# Fitting a nanobody to a DUF7674 protein

How should a binder cover a surface where greasy side chains lie beside acidic ones? Burying the first is usually favorable, but a carboxylate stripped of water needs a new polar partner. This largely helical site on a DUF7674 domain-containing protein from Rhodobacterales poses that problem. All structures and binding effects here are computed, and none is an experimental measurement.

Target sequence: MTVLKLYASFRASFAELADATDELHGEAIRAEADPLVYLWFEDLASVLNARMGISDFEAQISRVLTFIDGHWGAGSAEVRACIDTSFVENLFWQVPPHRAEPTWRIMPPRLQNLYIDFHGKPPNLP

Starting nanobody (VHH): QWQLVESGGGLVQAGGSLRLSCTASGFDIDEYHVGWYRQTAGNEREWVAFIMGRTLTLYADSVKGRFTISRDNAKNTVYLQMNSLKPEDTAVYYCAAVDKQTRRFSWGQGTPVTVSS

The two are predicted to dock like this:
């Protein structure tokens, strides 16, 4: 299982989010293990950060986090590194505490642990 | 103003080795994703090797096992050790840095590598 397979699977499951992320990312993904795929997942985190705390997106964010957690469990070291370093590390960047709290509360415990392992603490919450 | 400066390119025989360097000035390279692209005449730049975050190294399939990327934070420098060089490795090699906060790419000027058969 490769990062390109994670990318392709995500796009198939979350077409609207993939389109939004493509607009932010701006560059084409061409080859297996392409570093642009890792940057794409950083940009996906940025799209989610902008949607946190907005009620219309809460179910969407929950489904994404569940999907990502599932791929961690089944993933190779490459996929786990992408999820950890490119996606989870960048969640909650510049998200106000009141908007971050609903997402943090429903975040799968494994992904919470990855976040805390890197940042040393949860995001700022009310 | 920050910049990336490549060095170490040149002419080498097939089977030989070369080490490219990329030194950053004006910023701390440890805060960036850094790596190497290359370009042959008439083609788009293609990625070669990258360091993502602290420990994740990535290699294009065409260079796996032959090239090694490394970083020396004390010298603010990224290296590309190229072994077992082939004529198809002939290209201009570009250092690239990606700002972890803005996602913007910055490029060096390029260093030519020619591998003769």
């Amino acid at each position: 299982m490769t990062v390109l397979k994670l990318y392709a699977s995500f796009r198939a499951s979350f077409a609207e989010l993939a389109d939004a992320t493509d607009e932010l990312h701006g560059e084409a993904i061409r080859a297996e293990a392409d570093p642009l795929v890792y940057l794409w997942f950083e940009d996906l985190a940025s799209v989610l950060n902008a949607r946190m705390g907005i009620s219309d997106f809460e179910a969407q964010i929950s489904r994404v986090l569940t999907f990502i957690d599932g791929h961690w469990g089944a993933g190779s070291a490459e996929v786990r590194a992408c999820i950890d370093t490119s996606f989870v590390e960048n969640l909650f960047w510049q998200v106000p505490p009141h908007r971050a709290e609903p997402t943090w509360r429903i975040m799968p415990p494994r992904l919470q642990n990855l976040y805390i392992d890197f940042h040393g603490k949860p995001p700022n919450l009310p | 103003q920050w910049q990336l400066v490549e060095s170490g390119g040149g002419l080498v025989q097939a089977g030989g080795s070369l080490r490219l360097s990329c030194t950053a000035s004006g910023f701390d390279i440890d805060e960036y994703h850094v790596g190497w692209y290359r370009q042959t005449a008439g083609n788009e730049r293609e990625w070669v090797a990258f360091i993502m975050g602290r420990t994740l190294t990535l290699y294009a399939d065409s260079v796996k096992g032959r090239f090694t990327i490394s970083r020396d934070n004390a010298k603010n420098t990224v290296y590309l050790q190229m072994n077992s060089l082939k004529p198809e490795d002939t290209a201009v090699y570009y250092c690239a840095a990606v700002d972890k906060q803005t996602r913007r790419f910055s490029w060096g000027q390029g260093t030519p590598v020619t591998v003769s058969s």

Numbering runs sequentially along each chain, without an antibody scheme. Initially, the binder's CDR2 loop covers target Pro35 and Tyr38, while CDR1 and CDR3 meet the area around target Leu39 and Glu42. Each mutant is compared with its parent sequence, the best design so far, and every replacement is in the binder.

## 1. Positions 52 and 100

Met52 in CDR2 rests on target Tyr38 and Leu39, while Lys100 in CDR3 grazes target Glu42. What follows from changing Met52 to Phe and Lys100 to Val?

The mutant ranks about the same, so the parent sequence stays. Phe52 additionally reaches target Pro35, Val100 has no lasting contact, and binder Leu56 leaves target Ala81. Small gains and losses may cancel.

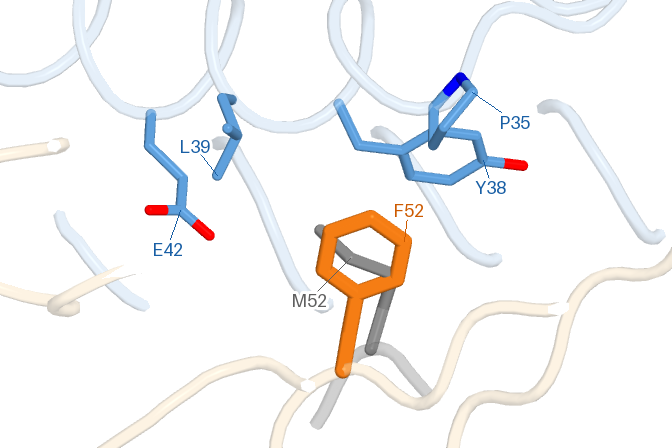
Met52 to Phe, with the old side chain gray, the new one orange, and target Pro35, Tyr38, Leu39 and Glu42 blue. Dashes in these pictures mark polar contacts in a single prediction; the description keeps to bonds found in a majority of the models.

## 2. Positions 56 and 103

Leu56 in CDR2 touches target Tyr38 and Ala81, and Arg103 in CDR3 forms salt bridges with target Glu42 and Asp43. How does Leu56 to Trp with Arg103 to Tyr fare?

It ranks far worse and is dropped. No reliable binding geometry emerges. Losing the positive charge beside the acids is a plausible cause, though tryptophan's bulk could also contribute.

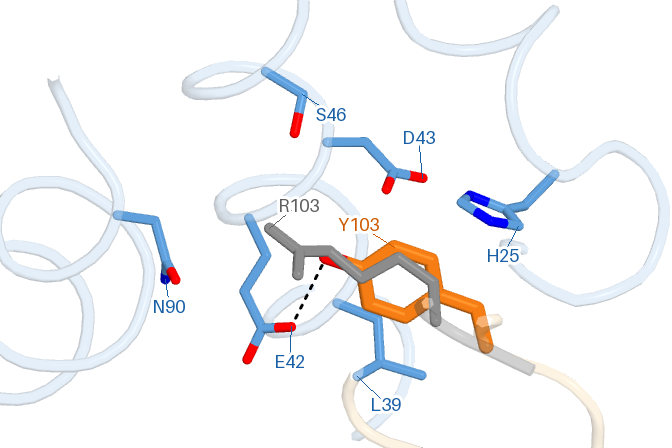
Arg103 to Tyr beside target His25, Leu39, Glu42 and Asp43.

## 3. Positions 56 and 103 again

With the same contacts at stake, what is the effect of Leu56 to Gln and Arg103 to Leu?

The predicted effect is negative, and neither is kept. The mutant cannot be placed with confidence. Leucine offers the target's carboxylates no hydrogen bonds, and glutamine may suit target Tyr38 less well than a hydrocarbon does.

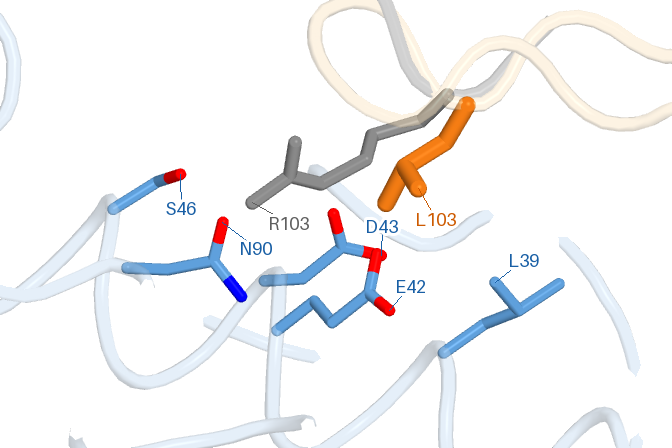
Arg103 to Leu, overlaid on the parent's pose, near target Leu39, Glu42 and Asp43.

## 4. Positions 58, 98, 103 and 105

Leu58 in CDR2 lies against target Pro35 and Tyr38. In CDR3, Val98 meets target Leu39, Arg103 pairs with the acids, and Phe105 covers target Leu36 and Leu39. What happens with Leu58 to Glu, Val98 to Ile, Arg103 to Phe and Phe105 to Asn?

The calculation strongly disfavors this mutant, leaving the parent sequence in place. Its pose is uncertain, but the chemistry looks mismatched, with polar groups at hydrophobic contacts and a nonpolar ring at the acids.

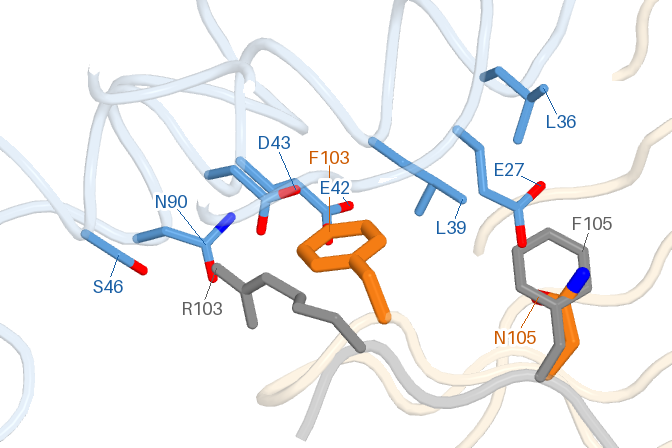
Arg103 to Phe and Phe105 to Asn, overlaid on the parent's pose, with target Leu36, Leu39, Glu42 and Asp43.

## 5. Positions 50 and 56

In CDR2, Phe50 sits on target Pro35, and Leu56 on target Tyr38 and Ala81. How do Phe50 to Ile and Leu56 to Val change matters?

The modelled interaction gets weaker, so both are discarded. There is no dependable pose to inspect. These smaller, beta-branched side chains remain hydrophobic, which suggests that reach or shape matters at one position or both.

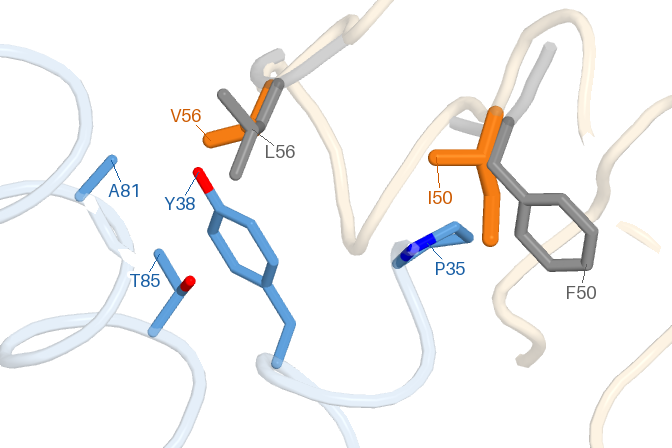
Leu56 to Val and Phe50 to Ile near target Pro35, Tyr38, Ala81 and Thr85.

## 6. Positions 52 and 101

Met52 contacts target Tyr38 and Leu39, and Gln101 in CDR3 leans on target Trp93. Where does Met52 to Phe with Gln101 to Glu rank?

It is roughly level with the parent sequence, which is retained. Phe52 again adds target Pro35, Glu101 finds no steady partner, and binder Leu56 trades target Ala81 for Thr85. The exchanges appear to bring little net benefit.

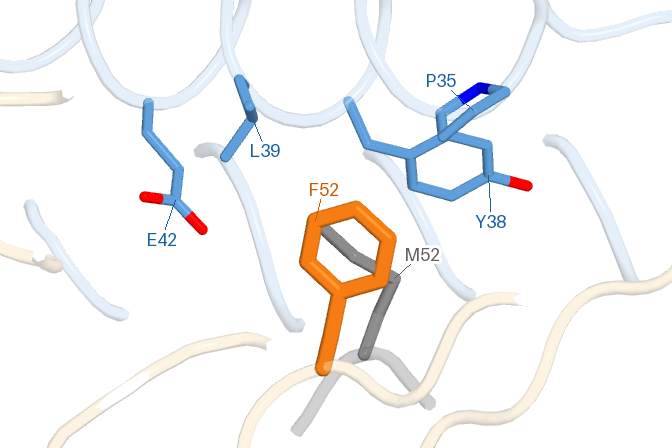
Met52 to Phe among target Pro35, Tyr38, Leu39 and Glu42.

## 7. Positions 28 and 33

In CDR1, Asp28 has no stable target contact, while His33 touches target Leu39 and hydrogen-bonds to target Glu42. What comes of Asp28 to Thr and His33 to Tyr?

The predicted effect is about neutral, and neither is carried forward. Thr28 stays unengaged, and binder Leu56 loses target Ala81. Tyr33 reproduces histidine's packing and hydrogen bond, which probably explains the tolerance.

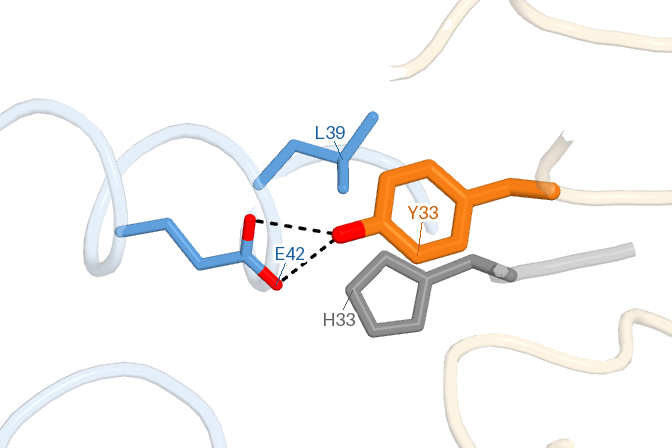
His33 to Tyr beside target Leu39 and Glu42.

## 8. Positions 101 and 103

Gln101 touches target Trp93, and Arg103 bridges to target Glu42 and Asp43. What does the calculation make of Gln101 to Glu with Arg103 to Lys?

The mutant ranks far better and becomes the parent sequence. Lys103 keeps the salt bridges and adds packing against target His25, Ile29 and Leu39. Glu101 makes a backbone hydrogen bond with target His25. Elsewhere, binder Leu56 gains target Thr85, and framework Trp47 loses target Ala33.

Slimmer lysine may let CDR3 settle closer. Since Glu101 brought no evident gain in mutant 6, lysine is the likelier contributor, but the pair could act together.

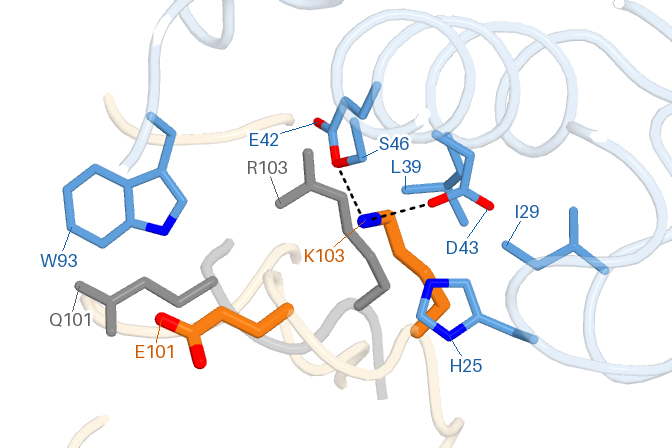
Arg103 to Lys and Gln101 to Glu with target His25, Ile29, Glu42, Asp43 and Trp93.

## 9. Positions 52 and 58

Met52 and Leu58 share target Tyr38 and also touch target Leu39 and Pro35, respectively. What results from Met52 to Leu and Leu58 to Phe?

The modelled interaction gets much weaker, and the parent sequence stands. No trustworthy pose is found. Branching at 52 or a rigid ring at 58 may disturb the fit around target Tyr38.

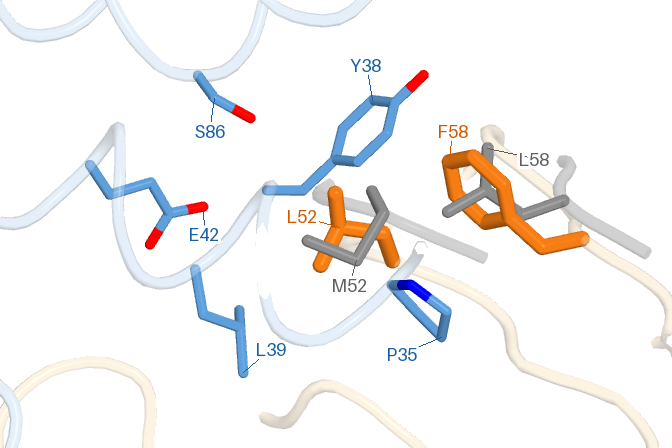
Met52 to Leu and Leu58 to Phe around target Pro35, Tyr38 and Leu39.

## 10. Positions 50, 98, 101 and 103

Phe50 contacts target Pro35, Val98 target Leu39, and Glu101 target His25, while Lys103 pairs with the acids. How does a mutant with Phe50 to Tyr, Val98 to Met, Glu101 to His and Lys103 to Phe compare?

It is heavily disfavored by the calculation and set aside. Its placement is unresolved. Phenylalanine cannot replace lysine's salt bridges, although the other replacements may share the blame.

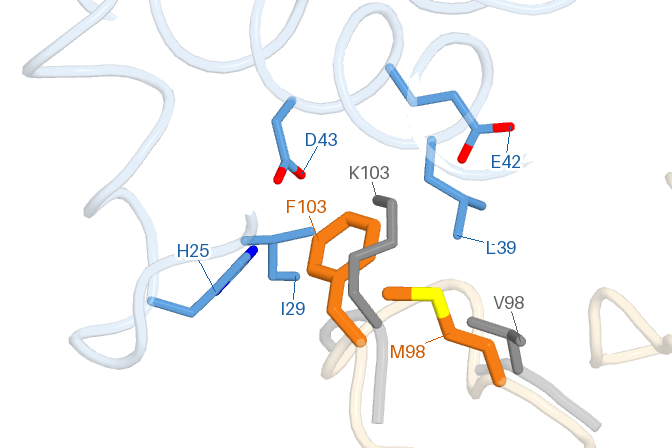
Lys103 to Phe and Val98 to Met near target His25, Leu39, Glu42 and Asp43.

## 11. Positions 54, 56, 58 and 102

In CDR2, Arg54 brushes target Phe118, Leu56 meets target Tyr38, Ala81 and Thr85, and Leu58 covers target Pro35 and Tyr38. Thr102 in CDR3 has a backbone hydrogen bond with target His25. What follows Arg54 to Phe, Leu56 to Met, Leu58 to Ile and Thr102 to Ser?

The predicted effect is strongly negative, so none is kept. Met56 and Ile58 retain their predecessors' partners, but Phe54 and Ser102 make no persistent contact. Binder Glu101 also loses its bond to target His25, and Lys103 leaves target Ile29. A loosened CDR3 may account for the drop.

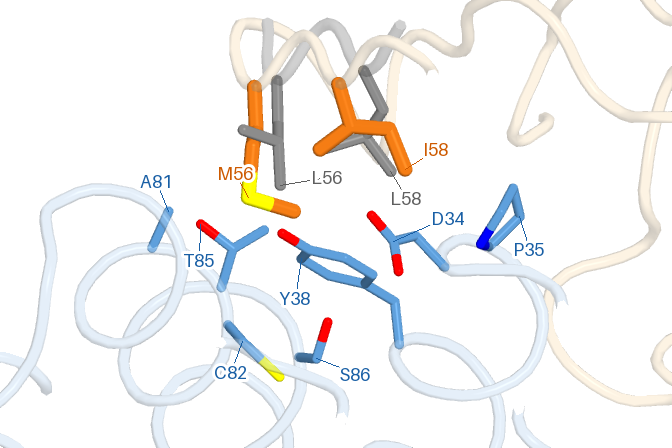
Leu56 to Met and Leu58 to Ile with target Pro35, Tyr38, Ala81 and Thr85.

## 12. Positions 33, 54, 56 and 102

His33 hydrogen-bonds to target Glu42, while Arg54, Leu56 and Thr102 contact target Phe118, Tyr38 and His25 as before. What about His33 to Ile, Arg54 to Val, Leu56 to Ser and Thr102 to Tyr?

This combination ranks far worse and goes no further. Without a convincing pose, the cause is conjecture: isoleucine's side chain cannot hydrogen-bond, and serine offers little packing surface.

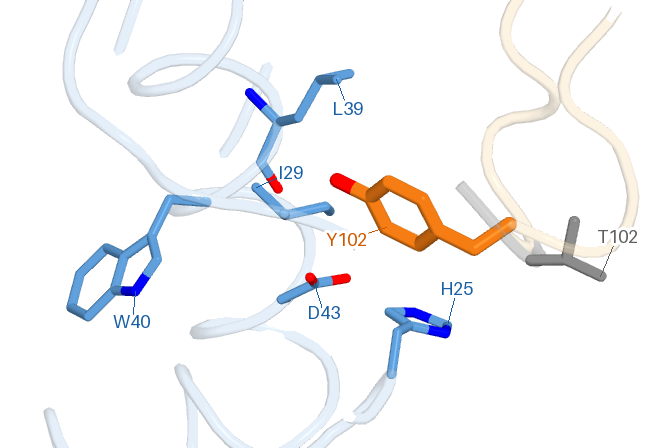
Thr102 to Tyr, overlaid on the parent's pose, near target His25, Ile29, Trp40 and Asp43.

## 13. Positions 34, 52, 55 and 103

Val34 in CDR1 and Thr55 in CDR2 lack steady target contacts. Met52 touches target Tyr38 and Leu39, and Lys103 engages target His25, Ile29, Leu39 and the acids. What is predicted for Val34 to Phe, Met52 to Phe, Thr55 to Gly and Lys103 to His?

The modelled interaction gets stronger, and all four enter the parent sequence. His103 hydrogen-bonds to target Glu42 and Asp43 in place of the salt bridges, keeping target Leu39 but leaving His25 and Ile29. Phe52 touches only target Tyr38, and Phe34 and Gly55 remain unengaged.

The unchanged binder Arg54 now forms salt bridges with target Asp84 and Glu89 and lies against Thr85. This may outweigh the contacts that binder His33, Leu56 and Glu101 lose with target Leu39, Thr85 and His25, respectively. Glycine might free the neighboring arginine to turn, but no single replacement can be credited.

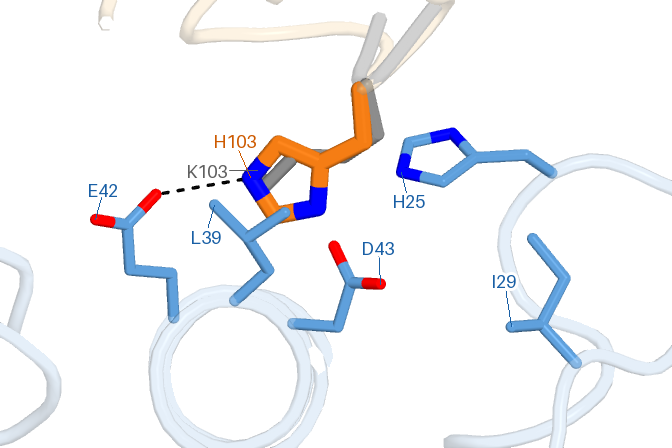
Lys103 to His among target His25, Ile29, Leu39, Glu42 and Asp43.

## 14. Positions 50, 54, 102 and 103

Phe50 rests on target Pro35, and Arg54 pairs with target Asp84 and Glu89. Thr102 bonds to target His25, and His103 to target Glu42 and Asp43. How do Phe50 to Val, Arg54 to Tyr, Thr102 to Tyr and His103 to Tyr fare?

Together they rank far worse, and the parent sequence holds. No clear pose emerges. Tyrosine cannot supply arginine's salt bridges and may be too long at 103, so both acidic patches could suffer.

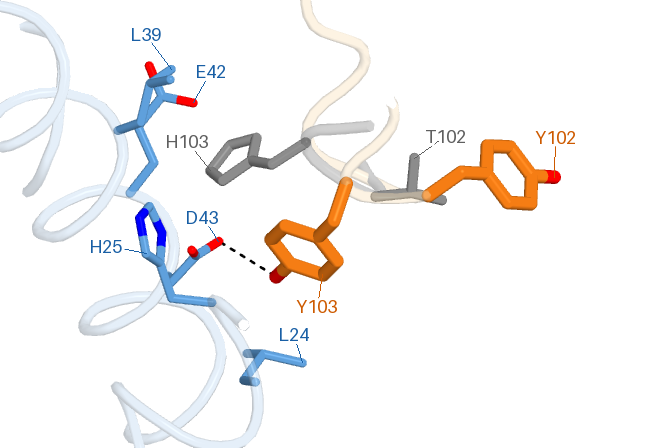
His103 to Tyr and Thr102 to Tyr near target His25, Leu39, Glu42 and Asp43.

## 15. Positions 33 and 103

His33 and His103 both hydrogen-bond to target Glu42, and His103 also to target Asp43. What do His33 to Tyr and His103 to Gly do?

The calculation strongly disfavors the pair, which is not adopted. The binding geometry is uncertain. Tyr33 was tolerated in mutant 7, albeit in another background, so the missing side chain at 103 is the likelier cause.

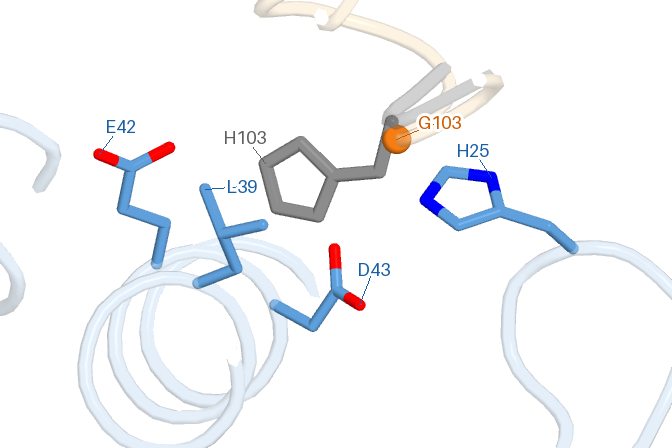
His103 to Gly, overlaid on the parent's pose, with target His25, Leu39, Glu42 and Asp43.

## What the predictions favor

Mutant 13 is the overall best, ranking far better than the start with a confidently predicted interface. It carries Val34 to Phe, Met52 to Phe, Thr55 to Gly, Gln101 to Glu and Arg103 to His.

Final sequence: QWQLVESGGGLVQAGGSLRLSCTASGFDIDEYHFGWYRQTAGNEREWVAFIFGRGLTLYADSVKGRFTISRDNAKNTVYLQMNSLKPEDTAVYYCAAVDKETHRFSWGQGTPVTVSS

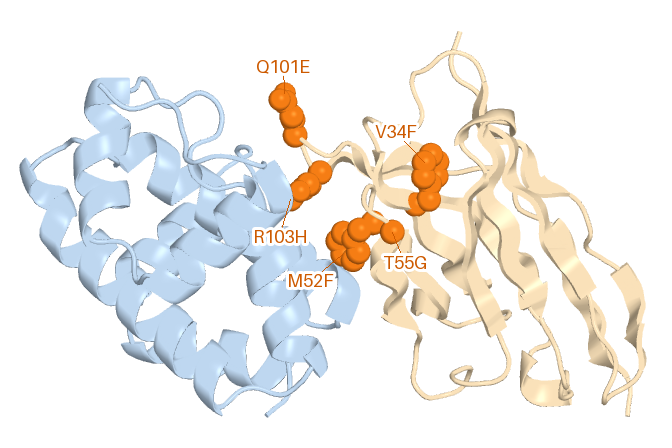
The final complex, with the target pale blue, the binder pale orange, and side chains that differ from the start as orange spheres.

The predictions favor a fitted hydrophobic center. Binder Trp47, Phe50, Phe52, Leu56 and Leu58 cover target Pro35 and Tyr38, while Val98 and Phe105 cover target Leu39. Methionine also serves at 52.

Around that center, they favor polar partners. Position 103 suits a nitrogen-bearing hydrogen-bond donor, such as lysine or histidine, facing target Glu42 and Asp43. Position 33 supplies another donor to Glu42, Arg54 pairs with target Asp84 and Glu89, and binder Glu101 and Thr102 hydrogen-bond to target Trp93 and His25, respectively.

The calculations argue against leucine, phenylalanine, tyrosine or glycine at 103. Every mutant that altered Phe50, Arg54, Leu56, Leu58, Val98 or Thr102 also ranked worse, even with conservative replacements, although none of these changes was tested alone.